Editing a nanobody against a putative phosphoglycerate mutase

The target is a putative phosphoglycerate mutase, or possibly one domain of it. Its binding site takes in a charged helix, the loop that follows it, and a strand near the C-terminus with hydrophobic residues alongside.

Target sequence: MAEVHVCRHGQDEDNRDGLLNGRRDRPLTALGREQASEVALRLKNGGVSYDVILASPLQRAYETACAIGRALDLVVETDEELTERDFGILAGKPVADIRKYAGENVLQGDKVLYFLEVEGAETFDECFNRAARLLKRVDERFSGKRVLLVCHGDIGKMVQAVRKNITWRDALLLPYMSNTDIVEL

Starting nanobody: QVQLQESGGGLVQAGGSLRLSCAVSGSLISFNSMDWYRQAPGKQRELVASLTPLGRTKYADSVKGRFTITRDNAKNTVYLQMNSLKPEDTAVYYCHADPLIKSVTTGKWDYWGQGTQVTVSS

Folding the sequences together gives this model.
């Protein structure tokens, strides 16, 4: 089995502007690039090493991963299963408007109000299942290796759910991952 | 286990200065940030100053121009220089560290010192 850490991307424009991003492909902000450079430096100088970096193809995650890759002399590989949960009609909407679209079909996490069902959005069951497929491939390809996954809030919680063998509802209640936080599984 | 120990608090007259120290039982480079928070009686704890490994700083508006956060990597110590102190700065001051690798299983999300009292008399 691989040893897996999960990293959330640096701040992007949607984070700064209080908008739900999902599969929107907005760039990192200046702060986001600073966050990526700082976590990369800390990994380099702090004695934390990885054999593999896998990233979401969305630029906010890919650019964060590339900053880490440059610092650690690792090539970044992308994996489509690391892409953020599809937010459907809520993509681009203000975070404050979640209940306007989802009503009471929400779950209050630590610092995030999670919408469970809206038109066009990926369900957490679907997101959990692709996290499971991803981790199966990671374990097959990289057994005995240390792997860094650079991705997003919702998919990162689903990776935690699969690896910790807990429900996706319980995983959503785990502590909030700030930009560039790294969690060991 | 990482430990944070504050020192340098005390009683000072308005207009005076104090320097707080936070000794860290580990390398400062191992953290995403080192921060100072404060909590006055009956108020919520608030961020006062933050310092990243690359040397970037952030300050609460109420202390800008009067307080300076610095570090000494060789001593694994973070400082808060507090000048032109006001009675409103009276609070318990806490050192805080945000670790590089977090763990849900072991509860390693952030670290806090025990706090040091700063009292500014008029």
């Amino acid at each position: 089995m691989a040893e897996v850490h999960v990293c959330r991307h640096g701040q992007d424009e949607d984070n700064r502007d209080g908008l739900l991003n999902g599969r929107r492909d907005r760039p990192l902000t200046a702060l986001g690039r600073e966050q990526a450079s700082e976590v990369a430096l800390r990994l380099k100088n702090g004695g934390v090493s990885y054999d593999v970096i896998l990233a979401s193809p969305l630029q906010r995650a890919y650019e964060t991963a590339c900053a880490i890759g440059r610092a650690l002399d690792l090539v970044v590989e992308t994996d489509e299963e690391l892409t953020e949960r599809d937010f459907g009609i809520l993509a681009g909407k203000p975070v404050a408007d979640i209940r306007k679209y989802a009503g009471e079909n929400v779950l209050q996490g630590d610092k995030v109000l999670y919408f469970l069902e809206v038109e066009g959005a990926e369900t957490f069951d679907e997101c959990f299942n692709r996290a499971a497929r991803l981790l199966k491939r990671v374990d097959e390809r990289f057994s005995g290796k240390r792997v860094l996954l650079v991705c997003h809030g919702d998919i990162g919680k689903m990776v935690q759910a699969v690896r910790k063998n807990i429900t996706w509802r319980d995983a959503l209640l785990l502590p909030y991952m700030s930009n560039t936080d790294i969690v060991e599984l | 286990q990482v430990q944070l120990q504050e020192s340098g608090g005390g009683l000072v007259q308005a207009g005076g200065s104090l320097r707080l120290s936070c000794a860290v039982s580990g390398s400062l480079i191992s953290f995403n940030s080192m921060d100072w928070y404060r909590q006055a009686p009956g108020k919520q704890r608030e961020l006062v100053a933050s310092l990243t490994p690359l040397g970037r700083t952030k300050y609460a508006d109420s202390v800008k121009g009067r307080f300076t956060i610095t570090r000494d990597n060789a001593k694994n110590t973070v400082y808060l220089q507090m000048n032109s102190l006001k009675p409103e700065d009276t609070a318990v001051y806490y050192c805080h560290a945000d670790p590089l690798i977090k763990s849900v299983t072991t509860g390693k999300w952030d670290y806090w010192g025990q706090g040091t009292q700063v009292t500014v008399s008029s």

All structures and binding outcomes here are computed predictions, and experiments might show otherwise. Residues are numbered sequentially along each chain, not by an antibody scheme.

At the start, the binder's CDR1 and CDR2 loops meet the target helix bearing Glu34, Glu38 and Arg42. CDR3 lies along the target strand from Asp181 to Glu184. Each candidate is made from the best design so far, called the parent, and compared with it.

Problem 1. Does S103F, in CDR3, tend to improve or spoil binding?

Solution. It is predicted to spoil it badly. The binder's Ser103 rests against target Glu184, but with phenylalanine there the nanobody cannot be placed reliably on the target. A large ring may be hard to fit beside the strand. The starting design remains the parent.

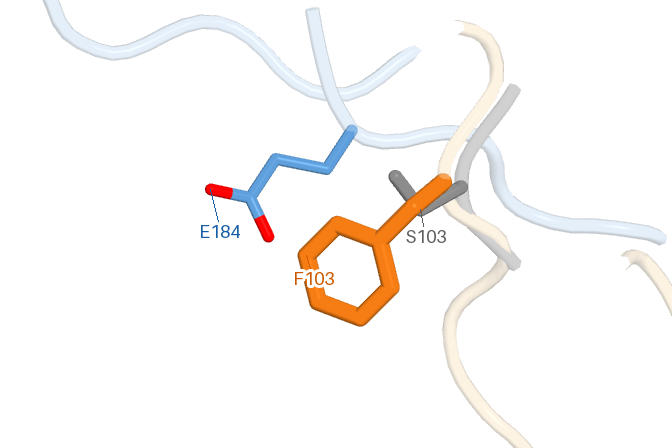
S103F beside target Glu184, with the old side chain gray, the new one orange and target residues blue. In every panel, a dashed line is a polar contact in that particular model; the text counts only contacts that most of the models share.

Problem 2. Is binding preserved, improved or reduced following I29H+S30R, in CDR1?

Solution. Predicted binding is improved. The binder's His29 still lies against target Asn45, though it lacks the backbone hydrogen bond that Ile29 makes to target Arg42. Where Ser30 only grazes Arg42, Arg30 reaches the target loop, touching Gly46 and Val48 and hydrogen bonding to the backbone of Gly46 and Gly47. Arginine's hydrogen-bond donors suit exposed backbone, which may explain the gain, but neither edit is tested alone. Both are carried forward.

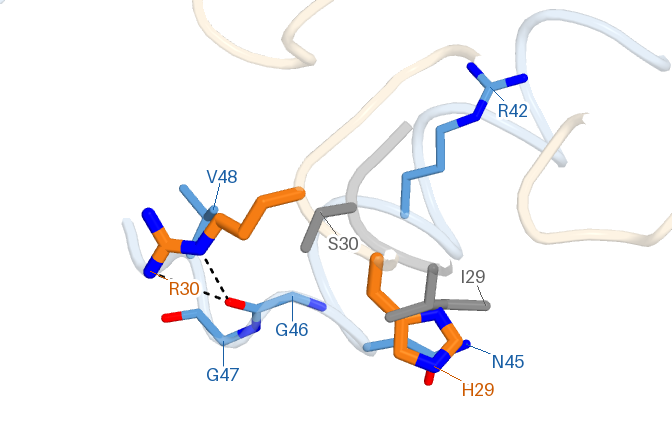
I29H+S30R with target Arg42, Asn45, Gly46, Gly47 and Val48.

Problem 3. Is binding diminished in the CDR3 variant I101Y+V104Y?

Solution. Yes, modelled binding is greatly diminished. In the parent, Ile101 sits among target His5, Ile182 and Glu184, while Val104 touches target Leu174. The candidate has no dependable bound structure. Tyrosine may be too bulky at either position or both, and the pair is dropped.

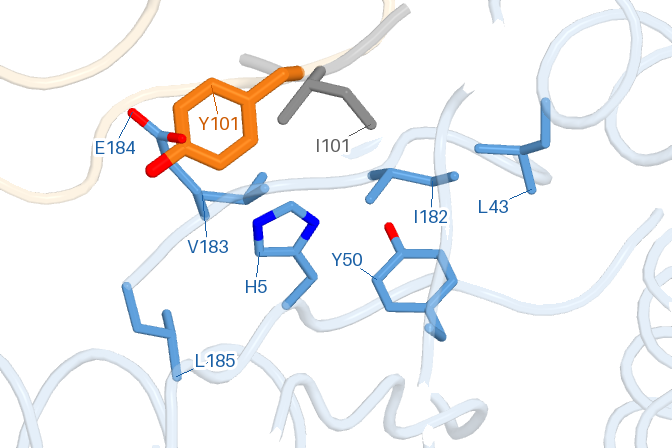
I101Y, overlaid on the parent's pose, with target residues including His5, Leu43, Tyr50 and Ile182.

Problem 4. What would you expect if V104L were applied to the binder?

Solution. Expect stronger binding, probably. Leu104 keeps valine's contact with target Leu174 and extends to Gln160, Lys164, Val183 and Leu185. Its backbone also hydrogen bonds to target Lys164 and to the backbone of Glu184. The longer aliphatic chain seems to fill this hollow better and seat CDR3 against the strand. The binder's Thr105 loses its hydrogen bond to Lys164, while its Lys102 gains a salt bridge with target Asp181. This candidate becomes the parent.

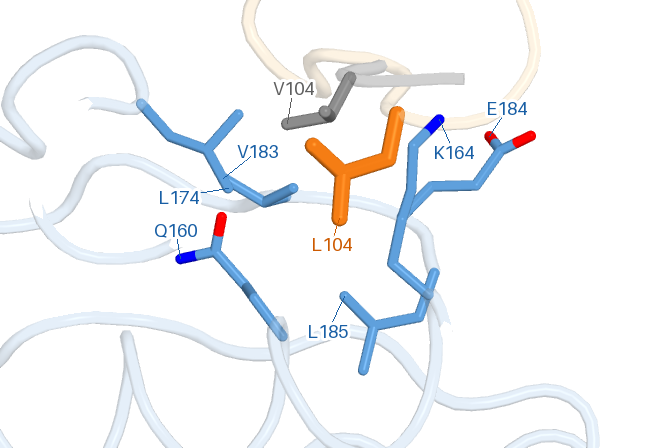
V104L among target Gln160, Lys164, Leu174, Val183, Glu184 and Leu185.

Problem 5. Is K102Y, in CDR3, likely to improve binding or spoil it?

Solution. It spoils predicted binding severely. Tyr102 keeps the backbone pairing with target Ile182 and Glu184 and lies against Asp181 and Val183, but it cannot form lysine's salt bridge with Asp181. Charge appears to matter more here than added surface, although CDR2 also loses contacts with target Gln35 and Arg42. The parent keeps Lys102.

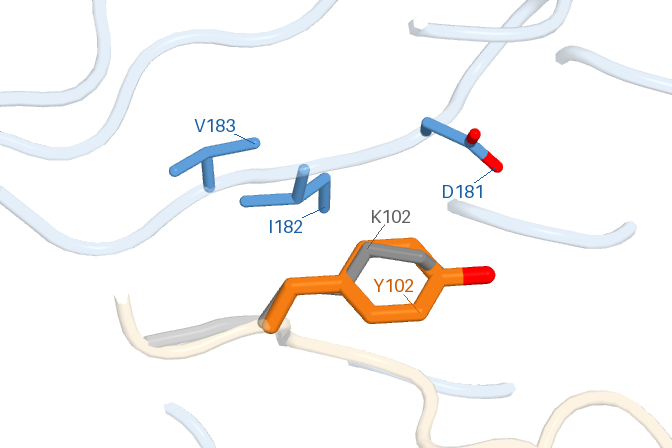
K102Y beside target Asp181, Ile182 and Val183.

Problem 6. Following P53F, in CDR2, is binding preserved, improved or reduced?

Solution. Reduced, by prediction. The parent's Pro53 hydrogen bonds through its backbone to target Arg42. Phe53 loses that bond and instead spreads over target Leu41, Arg42 and Asn45. The salt bridge from binder Lys102 to target Asp181 also goes. Proline's rigid ring may maintain a loop shape worth more than the extra packing. The edit is discarded.

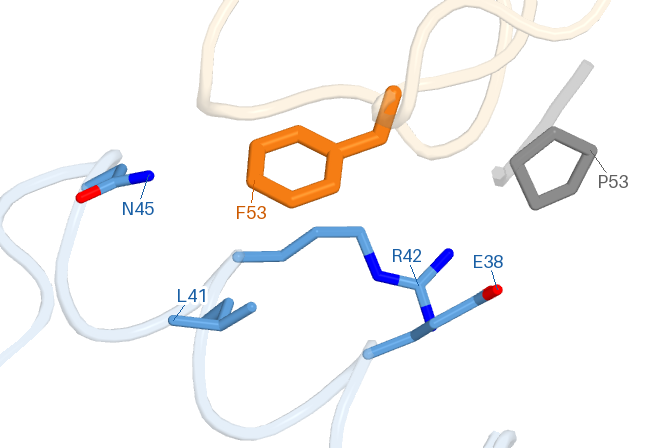
P53F near target Glu38, Leu41, Arg42 and Asn45, with the parent overlaid on the new pose.

Problem 7. Is binding diminished with L54D+T105S, in CDR2 and CDR3?

Solution. No, computed binding is about the same. The binder's Leu54 leans on target Glu34 and Gln35, whereas Asp54 sits near the like charge of target Glu38. A new salt bridge from binder Arg56 to Glu38 may offset that repulsion. Binder residue 105 hardly meets the target as either threonine or serine. With no clear gain, the parent stands.

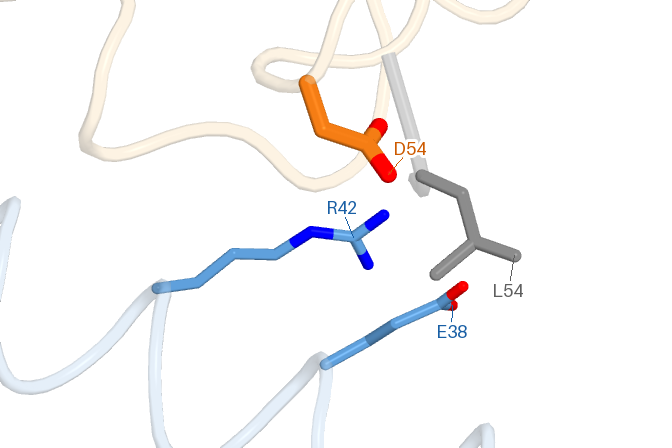
L54D near target Glu38 and Arg42, with the parent overlaid on the new pose.

Problem 8. What would you expect from P53Y+W109L, in CDR2 and CDR3?

Solution. Expect much weaker binding. Tyr53 touches target Arg42 and hydrogen bonds to Asn45, but gives up proline's backbone bond to Arg42. Leu109 retains tryptophan's contact with target Pro175 but not with Val183. CDR2 also loses its hold on target Glu34 and Gln35. Replacing proline plausibly contributes, given P53F, but each edit's share is unknown. Neither is kept.

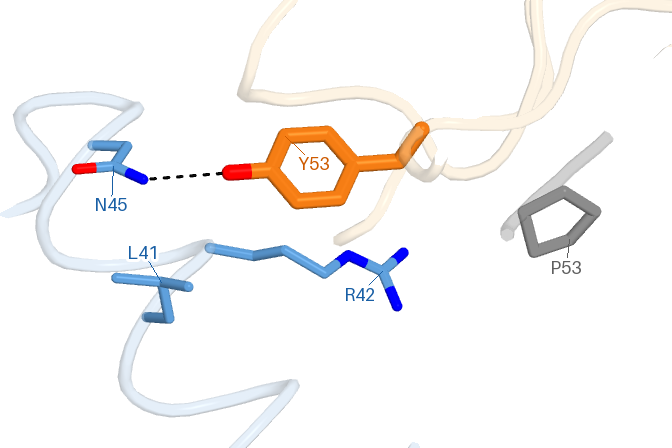
P53Y near target Leu41, Arg42 and Asn45, with the parent overlaid on the new pose.

Problem 9. Does I101F, in CDR3, tend to help or harm binding?

Solution. It is predicted to harm it greatly. Phe101 keeps isoleucine's contacts with target His5, Val48, Ile182 and Glu184, and adds Leu43. Elsewhere, binder Arg30 loses its hydrogen bond to target Gly47, and binder Pro53 its bond to target Arg42. The ring may fit only by shifting the other loops. The parent retains Ile101.

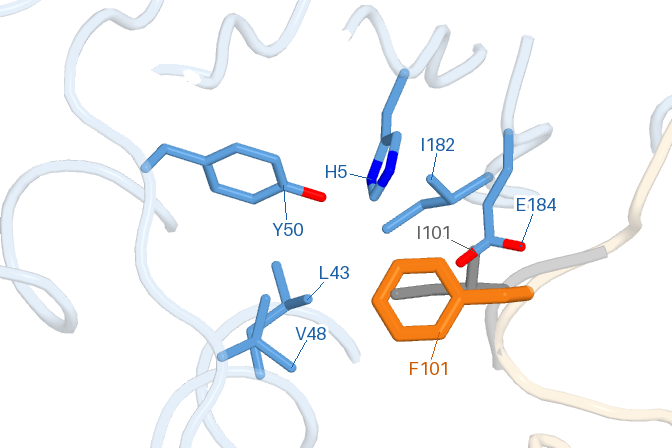
I101F among target His5, Leu43, Val48, Tyr50, Ile182 and Glu184.

Problem 10. Is binding preserved, improved or reduced after R56K+W109Y, in CDR2 and CDR3?

Solution. Modelled binding is improved. The binder's Arg56 forms a salt bridge with target Glu34, which Lys56 merely brushes. Tyr109 stays against target Pro175, but both it and binder Leu104 lose touch with target Val183. These losses do not explain the gain, and neither edit can be credited alone. Both pass into the new parent.

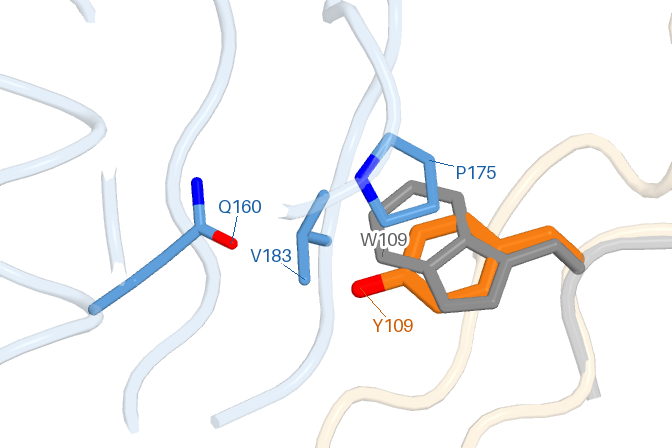
W109Y with target Gln160, Pro175 and Val183.

Problem 11. Is binding diminished by R30K, in CDR1?

Solution. Yes, predicted binding falls sharply. The binder's Arg30 hydrogen bonds to the backbone of target Gly46 and Gly47, while Lys30 scarcely reaches Gly46. The backbone bonds from binder Phe31 and Pro53 to target Arg42 also disappear. Since the charge is unchanged, arginine's reach and branched guanidinium group are probably what this loop needs. Arg30 stays.

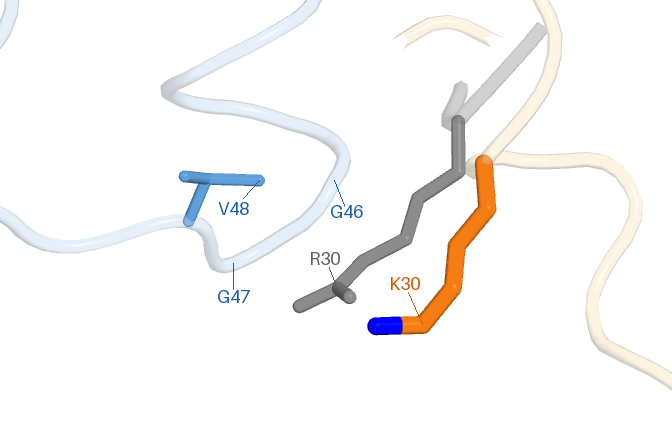
R30K beside target Gly46, Gly47 and Val48.

Problem 12. What would you expect if the binder carried L54F+S103D?

Solution. Far weaker binding is expected. Phe54 exchanges leucine's contacts with target Leu31, Glu34 and Gln35 for Glu38, Leu41 and Arg42, further along the helix. Asp103 forms a salt bridge with target Lys164 but presses against the negatively charged Glu184, and binder Leu104 loses its backbone hydrogen bonds to both. Either disturbance could be responsible, and the parent is unchanged.

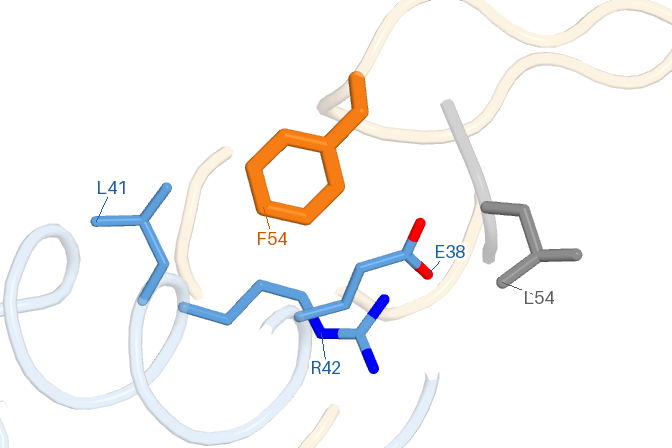
L54F near target Glu38, Leu41 and Arg42, with the parent overlaid on the new pose.

Problem 13. Does L54I+S103T tend to improve or spoil binding?

Solution. It spoils computed binding by a wide margin. Ile54 leaves leucine's patch on the helix and only skims target Glu38. Thr103 gains a hydrogen bond to target Glu184, but binder Ile101 loses contact with that residue, and binder Leu104 loses its backbone bond to target Lys164. Both new side chains branch next to the backbone, which may strain either loop. The pair is set aside.

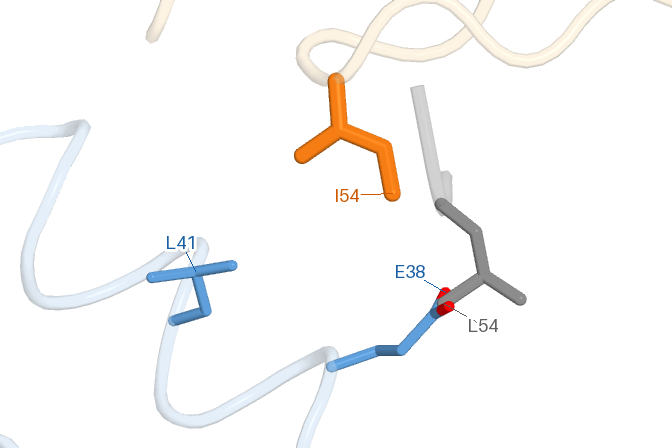
L54I near target Glu38 and Leu41, with the parent overlaid on the new pose.

Problem 14. Is binding preserved, improved or reduced following P53I+L54V, in CDR2?

Solution. Greatly reduced, in the prediction. Ile53 rests on target Arg42 without proline's backbone bond, and Val54 meets target Glu38 in place of Leu31, Glu34 and Gln35. The binder also loses its hydrogen bond to target Gly47 and its salt bridge with Asp181, suggesting that reshaping CDR2 unsettles the other loops. Neither edit is carried forward.

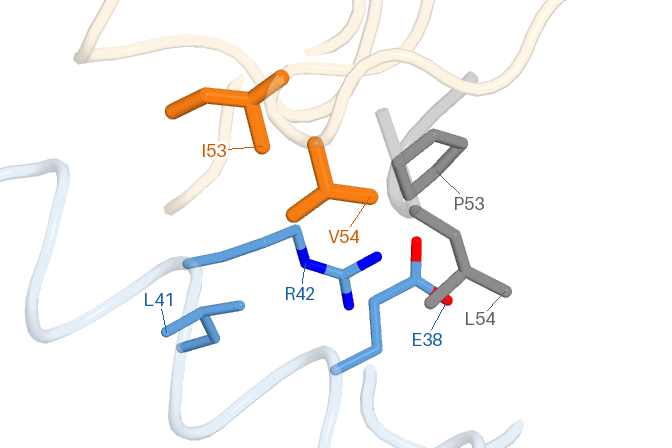
P53I+L54V near target Glu38, Leu41 and Arg42, with the parent overlaid on the new pose.

Problem 15. Is binding diminished in the S103L variant?

Solution. Yes, modelled binding is much diminished. Leu103 lies against target Glu184, which the parent's serine only grazes. Meanwhile, binder Phe31 and Pro53 lose their backbone bonds to target Arg42. Together with S103F, this suggests that bulk here disturbs how the whole nanobody sits. Ser103 is retained.

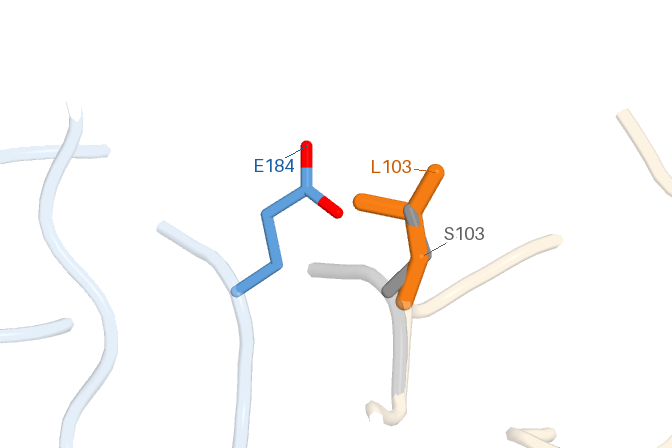
S103L beside target Glu184.

Problem 16. What would you expect from applying P53F+S103R?

Solution. Expect a large loss of binding. Phe53 touches target Arg42 and Asn45 but lacks proline's backbone bond. Arg103 makes only glancing contact with target Glu184, with no salt bridge despite their opposite charges. Other substitutions at either position fare poorly alone, so both edits may contribute. The parent stands.

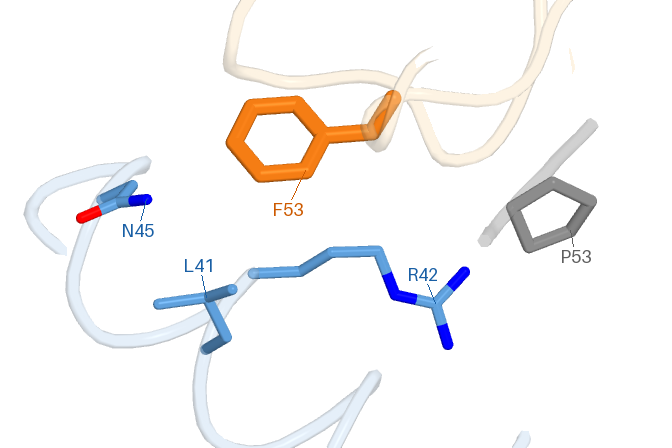
P53F near target Leu41, Arg42 and Asn45, with the parent overlaid on the new pose.

Problem 17. Would P53W tend to improve or spoil binding?

Solution. It is predicted to spoil it severely. Trp53 covers target Glu38, Leu41 and Arg42, but proline's backbone bond to Arg42 is lost again. Binder Leu54 leaves target Glu34 and Gln35, and binder Lys102 loses its salt bridge with target Asp181. A large side chain here seems to cost more elsewhere than it gains locally. Pro53 stays.

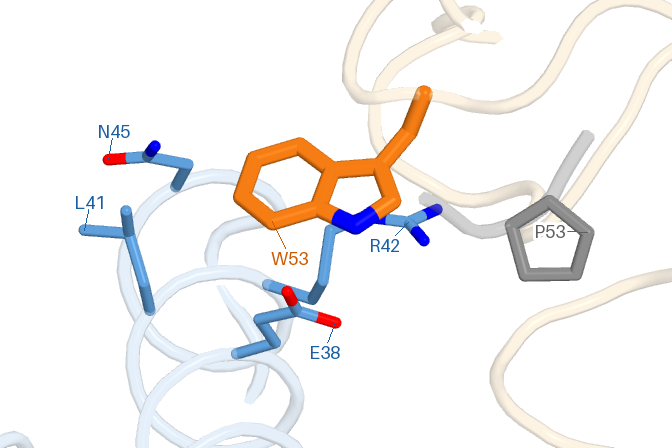
P53W near target Glu38, Leu41, Arg42 and Asn45, with the parent overlaid on the new pose.

The best design overall is the candidate from Problem 10, carrying I29H+S30R+R56K+V104L+W109Y. Its predicted binding is far better than that of the starting nanobody, and its interface is modelled with confidence.

Final nanobody: QVQLQESGGGLVQAGGSLRLSCAVSGSLHRFNSMDWYRQAPGKQRELVASLTPLGKTKYADSVKGRFTITRDNAKNTVYLQMNSLKPEDTAVYYCHADPLIKSLTTGKYDYWGQGTQVTVSS

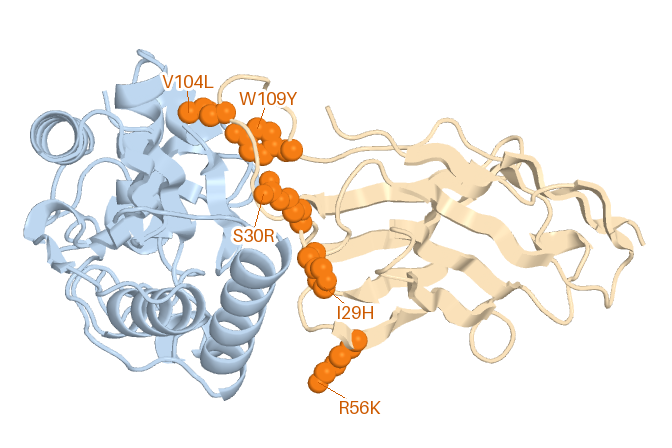
The final complex, with the target pale blue, the binder pale orange and side chains that differ from the start as orange spheres.

Against this target, the predictions favor a CDR3 that pairs its backbone with the strand at target Ile182 and Glu184. Along that stretch, the binder does best with aliphatic side chains at Ile101 and Leu104, a positive Lys102 facing target Asp181, and a small Ser103. In CDR1, they favor Arg30 reaching the backbone of target Gly46 and Gly47. In CDR2, they favor Pro53, whose backbone joins those of binder Phe31 and Asn32 in holding target Arg42.

The evidence is thinner for the binder's His29, Lys56 and Tyr109, which arrive only in paired edits. Its Leu54 fits against the target helix, though a candidate with aspartate there fares about as well.

The predictions argue against aromatic rings at binder positions 101 and 102, bulk at 103, lysine at 30 and large replacements for Pro53. Added local contact often comes with lost hydrogen bonds or salt bridges in another loop, so they favor side chains that let all three loops stay seated together.